# Mutating a minibinder against a pentapeptide repeat protein

The target is a pentapeptide repeat-containing protein from Pseudonocardiaceae.

Target sequence: MQGANLTGADLRGADLSGARMACIDLHGQILSAPYTRCTDLRNANLTDVNLTNADLRGADLRGVRYEGAIVTGAVTDPTTQGKWW

Starting binder sequence: SSFDAEKVLRDFLSFVDEIAEDIGDPEIARDLRRRIDSIVSRVRSTISSIISSSSSSSSKTNAAAATVLAKGMSKAADIIEEAVKKAAKKKKSS

Co-folded model of the target and the binder:
Amino acid sequence: MQGANLTGADLRGADLSGARMACIDLHGQILSAPYTRCTDLRNANLTDVNLTNADLRGADLRGVRYEGAIVTGAVTDPTTQGKWW
Amino acid sequence: SSFDAEKVLRDFLSFVDEIAEDIGDPEIARDLRRRIDSIVSRVRSTISSIISSSSSSSSKTNAAAATVLAKGMSKAADIIEEAVKKAAKKKKSS
Repeated sequence: MQGANLTGADLRGADLSGARMACIDLHGQILSAPYTRCTDLRNANLTDVNLTNADLRGADLRGVRYEGAIVTGAVTDPTTQGKWW
Repeated sequence: SSFDAEKVLRDFLSFVDEIAEDIGDPEIARDLRRRIDSIVSRVRSTISSIISSSSSSSSKTNAAAATVLAKGMSKAADIIEEAVKKAAKKKKSS
């Protein structure tokens, strides 16, 4: 799910284990300008979502509902926003 | 509203279009568009099937659609990275 815009999405109960939800970062020599697009989950409903071992580096999790969400082994970095665990 | 997979896919296709334009190399750009269109078509078809087999919108239907979308978009991201690397390598070797 790299670079997806999922703001406000209802993802209750989804199986996102191992999902790649980090940024798409295209600073290649061919692109006219750097392009970074991070997964945006702001205000999404993540109730009971399985995020086991998901890659959440750079993801924006501000305002999410997270009751019952499983975050075991989820990968984050300092640019991940709204980490609740 | 509920999970809007079509909005996510449309936004993603716009992103792919931008990348294809920046790549410039017509063969690489065409191959990128072709491979992405194939994944998006399969994702749309699978999600439509999930929704059609359900008599109502539900959390279970949303969860299944989100799972299909996640897997398809992960493959699509790999294809984009591969195409950009290929284009960069070709331009460097010109």

All structures and binding effects described here are computed predictions, not measurements.

## Step 1: L69→F

The predicted effect of L69→F, in binder helix 3, is that binding gets much stronger. Both side chains pack against target M1, but the aromatic ring may offer that flexible methionine a broader surface. Elsewhere, binder N62 and K71 gain hydrogen bonds to the backbone of target D10 and S17, while packing on target A4 and A14 is lost. This becomes the best design so far, and F69 is carried forward.

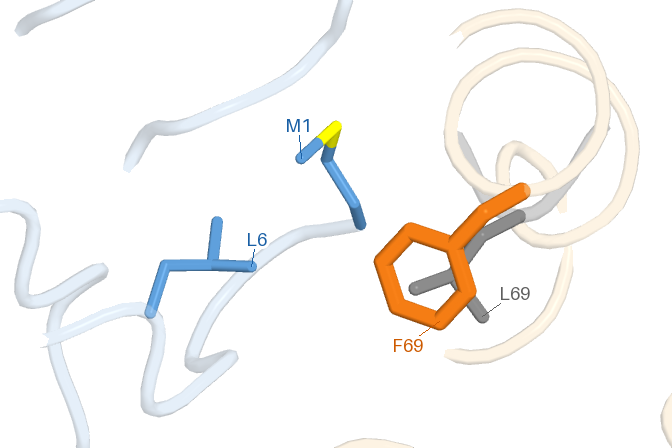
L69→F beside target M1 and L6, with the old side chain in gray, the new one in orange and target residues in blue. Only one of the repeated predictions is pictured each time, with dashes for its possible hydrogen bonds; only those that persist from model to model count as bonds in the text.

## Step 2: E81→Q

E81→Q, in helix 3, is expected to leave the complex about as strong as before. The glutamate only grazes target D25 and L26, and glutamine does likewise while also brushing target I24. The charge seems to matter little here. The best design so far keeps E81.

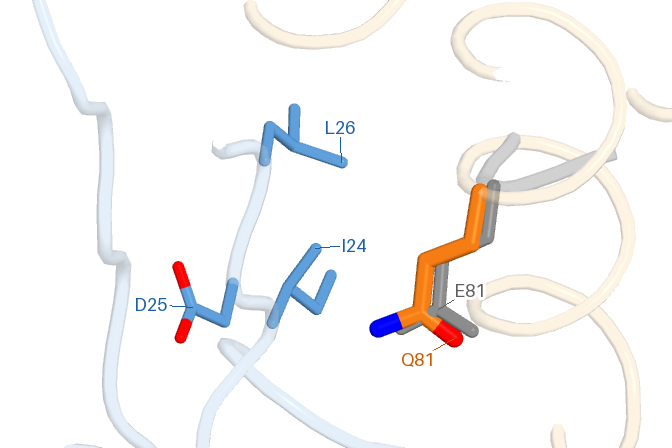
E81→Q with target I24, D25 and L26.

## Step 3: I19→M

Consider I19→M, in helix 1, which is predicted to worsen binding greatly. Methionine still packs on target L26, but binder S74 loses its backbone hydrogen bond to target R20, and binder A77 leaves target I24. The stiffer, branched isoleucine may seat the helices better. I19 stays.

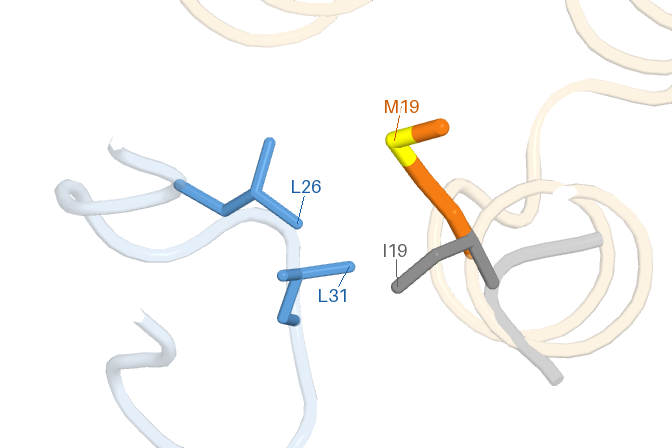
I19→M with target L26 and L31.

## Step 4: K75→E

Introduced into helix 3, K75→E is a large predicted setback for binding. The lysine lies close to target R20, so reversing its charge might seem helpful. Yet the glutamate finds no lasting partner, and hydrogen bonds to target M1, S17 and R20 disappear elsewhere. Removing a like charge does not guarantee a salt bridge, and K75 is retained.

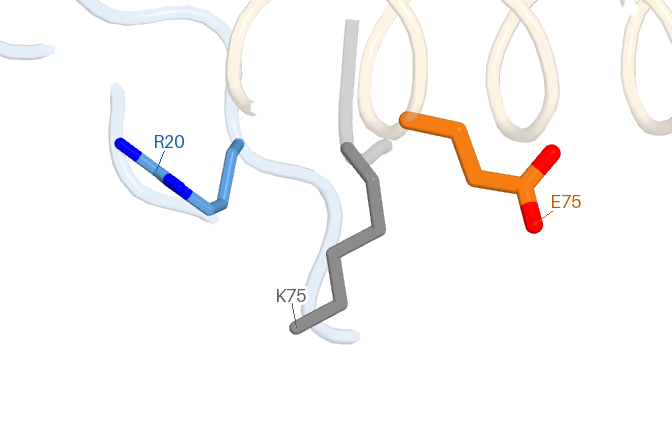
K75→E with target R20.

## Step 5: A77→Q

If the binder undergoes A77→Q, its complex is expected to form less readily. This helix 3 alanine packs on target Q2 and I24. Glutamine adds a hydrogen bond to target Q2 but gives up I24, suggesting that a long polar side chain is a poor trade for that nonpolar contact. The mutation is dropped.

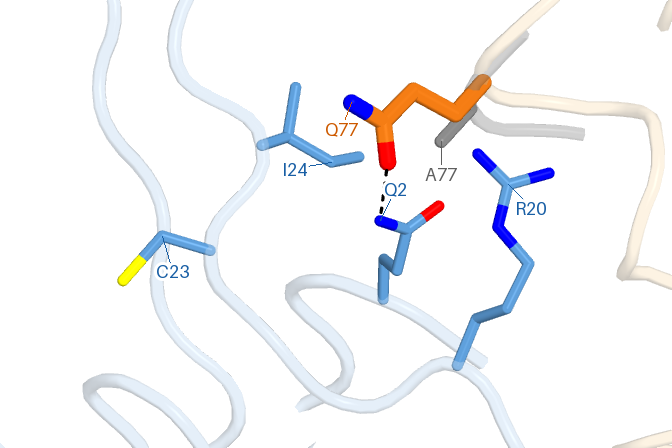
A77→Q with target Q2, R20, C23 and I24.

## Step 6: F3→W

The predicted effect of F3→W, in the binder's N-terminal loop, is that binding gets much weaker. Phenylalanine rests on target L6 and L11, whereas tryptophan leaves L6 and lies against target A9, D10 and L11. Contacts from helix 3 to target M1, R20 and I24 also go, so the larger ring may shift the whole binder. F3 remains.

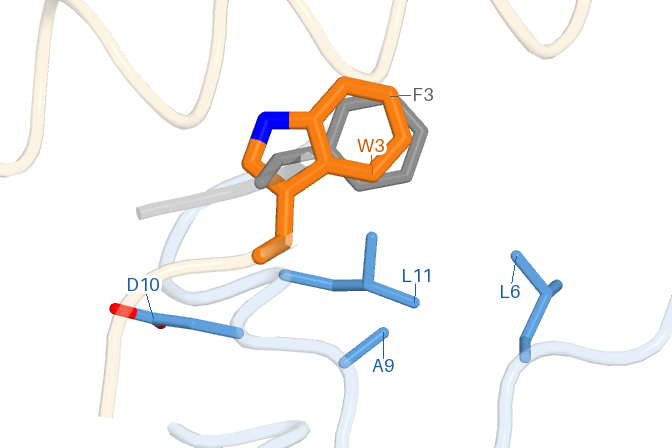
F3→W with target L6, A9, D10 and L11.

## Step 7: A88→G

A88→G, late in helix 3, is expected to leave the strength of the complex essentially unchanged. Alanine only skims target I30, and glycine makes no persistent contact, so the methyl group appears to contribute little. The best design so far keeps A88.

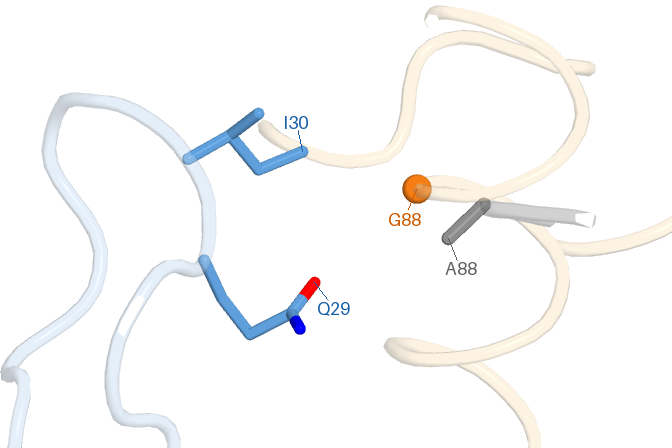
A88→G with target Q29 and I30.

## Step 8: N62→L

Consider N62→L, in helix 3, which is modelled to bind far more weakly. Asparagine hydrogen bonds to the backbone of target D10. Leucine's side chain cannot do this and merely brushes target D10 and R12, and binder S74 also loses its bond to target R20. This polar loop probably suits a polar partner, and N62 is kept.

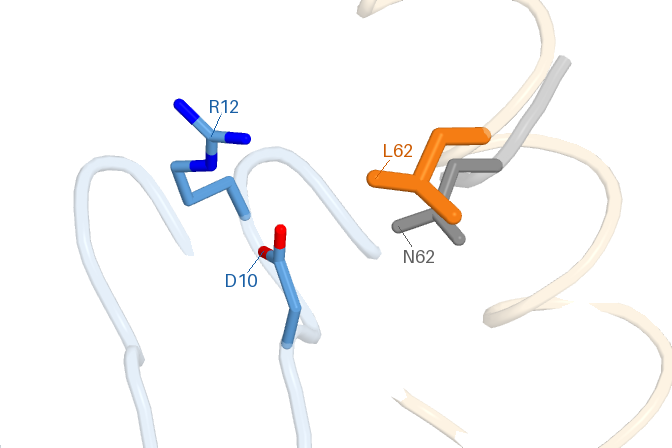
N62→L with target D10 and R12.

## Step 9: F12→N

Introduced into helix 1, F12→N is a major setback for predicted binding. Phenylalanine makes only glancing contact with target Q2 and I24. Asparagine instead packs on target N5 and hydrogen bonds to its backbone, while contacts with target L6, D10 and R37 are lost elsewhere. The new bond perhaps cannot make up for the missing nonpolar bulk. The mutation is discarded.

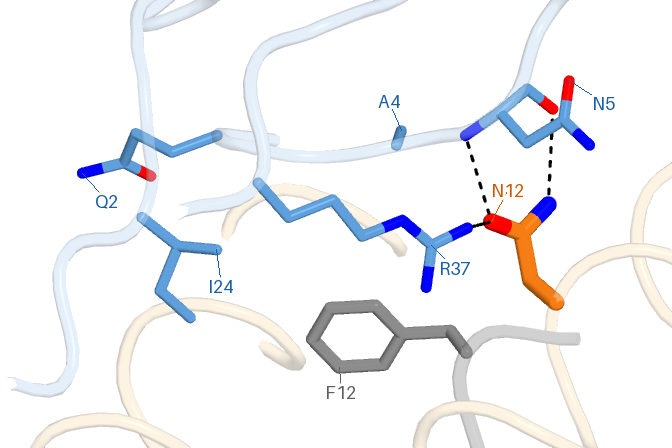
F12→N with target Q2, A4, N5, I24 and R37.

## Step 10: A77→V

With A77→V, the complex is predicted to form about as readily. Valine preserves alanine's packing on target Q2 and I24, which fits the idea that this helix 3 position suits a compact nonpolar group. Contacts with target L6, D10 and R37 vanish here too, as others appear, so such losses need not be decisive. A77 stays.

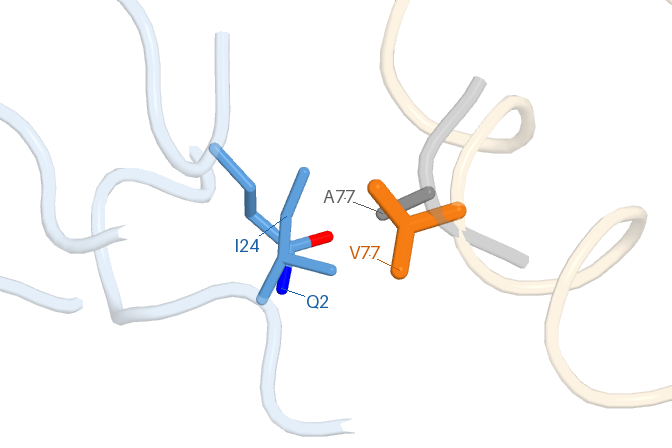
A77→V with target Q2 and I24.

## Step 11: F15→W

The computed effect of F15→W, in helix 1, is that binding gets neither stronger nor weaker. Phenylalanine lies across the target's strand residues I24, Y35 and R37. Tryptophan keeps these and adds target L26, while binder M73 loses a backbone hydrogen bond to target M1. Either ring seems to fit, and F15 is retained.

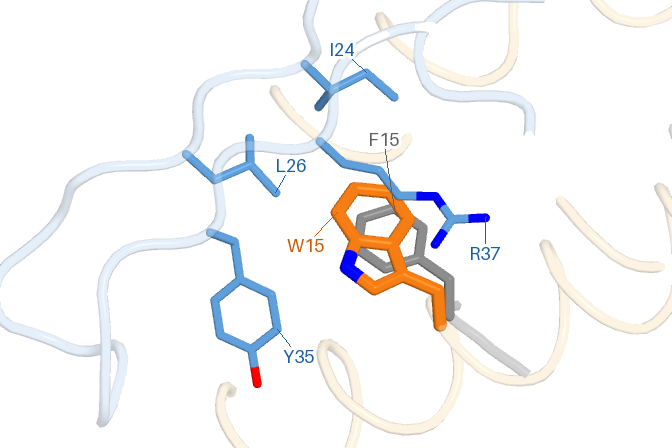
F15→W with target I24, L26, Y35 and R37.

## Step 12: K91→R

K91→R, near the end of helix 3, is expected to make little difference to the complex. Both long side chains pack on target I30, and arginine also hydrogen bonds to its backbone. A bond at this edge of the interface may do little more than replace one to water. The binder keeps K91.

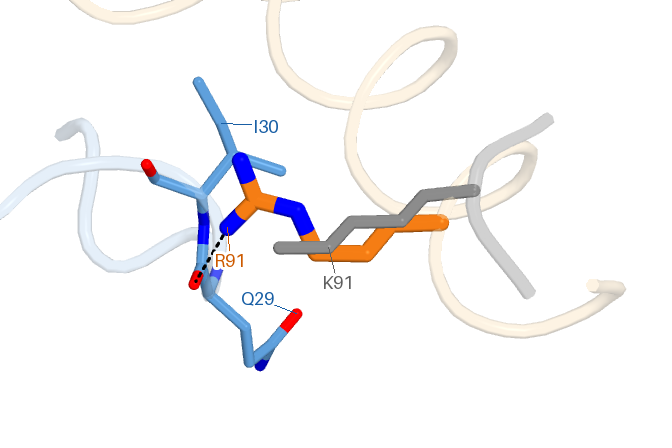
K91→R with target Q29 and I30.

## Step 13: V84→I

Consider V84→I, in helix 3, which sharply worsens predicted binding. Valine packs on target L26 and L31, while isoleucine exchanges L31 for the polar Q29. Helix 3 also loses contacts with target S17, R20 and I24, suggesting that one extra carbon is enough to unseat it. V84 remains.

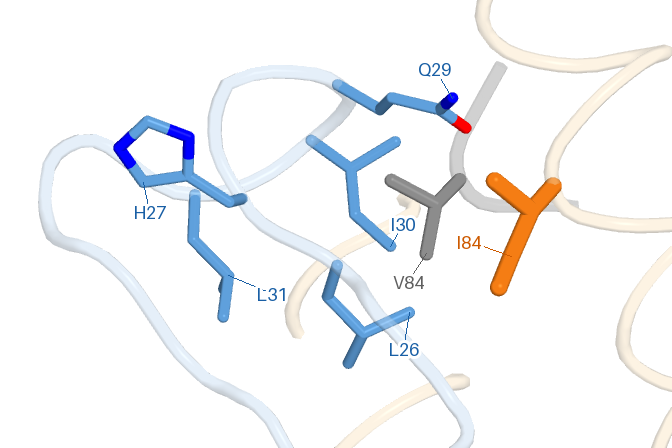
V84→I with target L26, H27, Q29, I30 and L31.

## Step 14: F12→W

Introduced into helix 1, F12→W is a predicted improvement for binding. Where phenylalanine only grazed the target, tryptophan packs on target A4 and I24 and hydrogen bonds to the backbone of target Q2. Binder E18 and D22 also gain contacts with target Y35. Unlike asparagine, tryptophan combines a hydrogen bond donor with a large nonpolar face, which may explain the difference. W12 joins F69 in the best design so far.

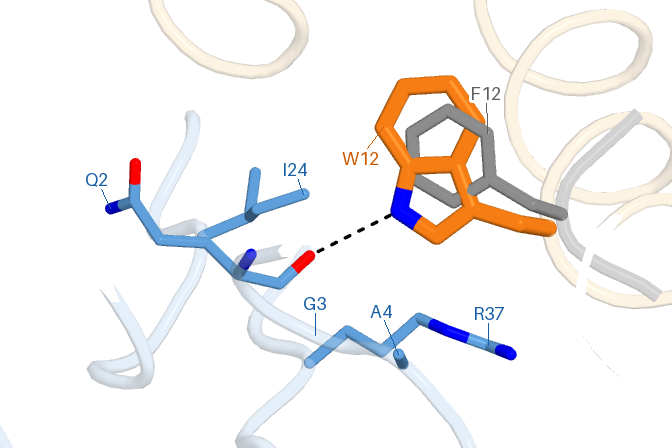
F12→W with target Q2, G3, A4, I24 and R37.

## Step 15: D78→L

If the binder undergoes D78→L, in helix 3, its complex is expected to form less readily. Aspartate forms a salt bridge with target R20, which leucine hardly reaches, and binder S74 loses its backbone bond to the same arginine. The charge pair probably helps hold this stretch in place. D78 is kept.

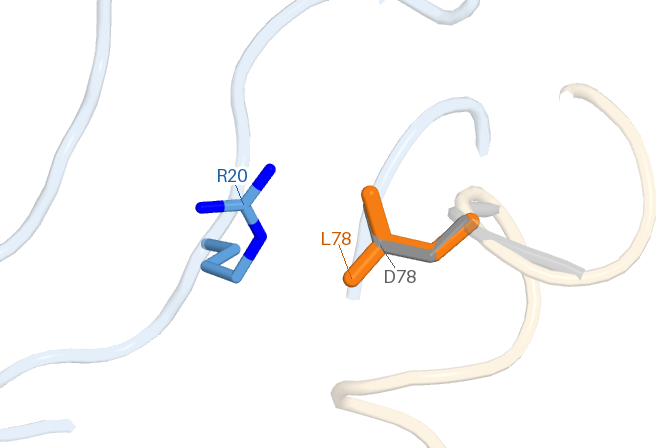
D78→L with target R20.

## Step 16: F15→E

The expected effect of F15→E, in helix 1, is that binding gets much weaker. Glutamate gains a salt bridge with target R37 and a hydrogen bond to target Y35, but abandons target I24. Binder W12 leaves that isoleucine too, and binder D11 loses its own bridge to target R37. Since tryptophan was tolerated here, aromatic coverage seems more valuable than the new polar bonds. F15 stays.

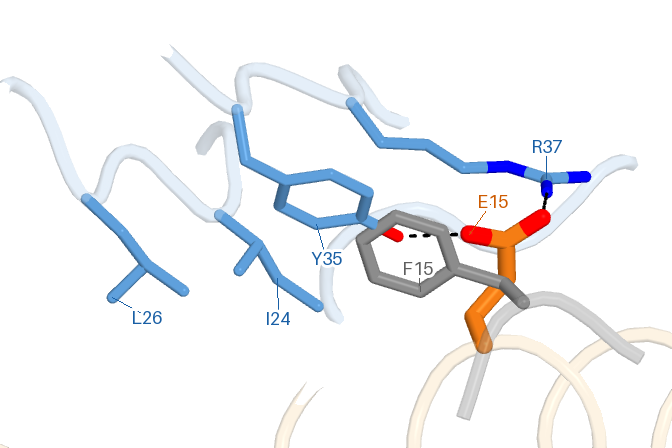
F15→E with target I24, L26, Y35 and R37.

## What this target wants

The best design overall carries L69→F and F12→W. It is predicted to bind far better than the starting binder, and its interface is modelled with confidence.

Final binder sequence: SSFDAEKVLRDWLSFVDEIAEDIGDPEIARDLRRRIDSIVSRVRSTISSIISSSSSSSSKTNAAAATVFAKGMSKAADIIEEAVKKAAKKKKSS

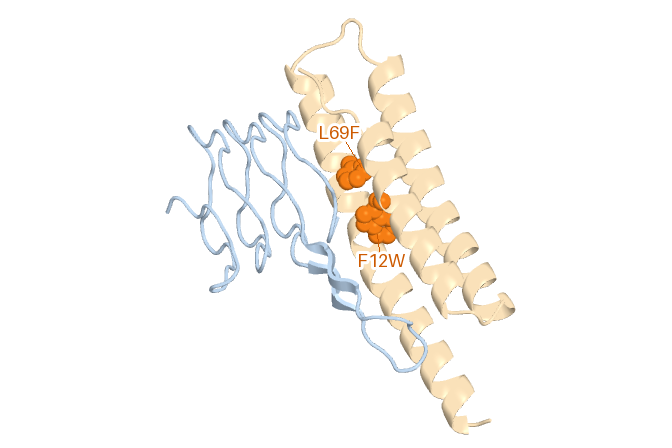
The final complex, with the target in pale blue, the binder in pale orange and the side chains that differ from the start as orange spheres.

The predictions favor aromatic side chains on the target's nonpolar patches: binder F69 on target M1, W12 on target A4 and I24, F3 on target L6 and L11, and phenylalanine or tryptophan at binder position 15 over target I24, Y35 and R37. Between these, shape matters. Binder I19 and V84 suit target L26 and L31, and position 77 accepts alanine or valine against target Q2 and I24.

Along the target's loops, the predictions favor polar partners: binder N62 for the backbone of target D10, and binder D78 for target R20. The backbone hydrogen bond from binder S74 to target R20 is also worth preserving, since every variant that loses it fares worse. Binder positions 81, 88 and 91 tolerate the modest changes tried.

The predictions argue against trading nonpolar packing for polar bonds at binder positions 12, 15 and 77, adding bulk at 3 or 84, using methionine at 19, placing leucine at 62 or 78, and reversing the charge at 75.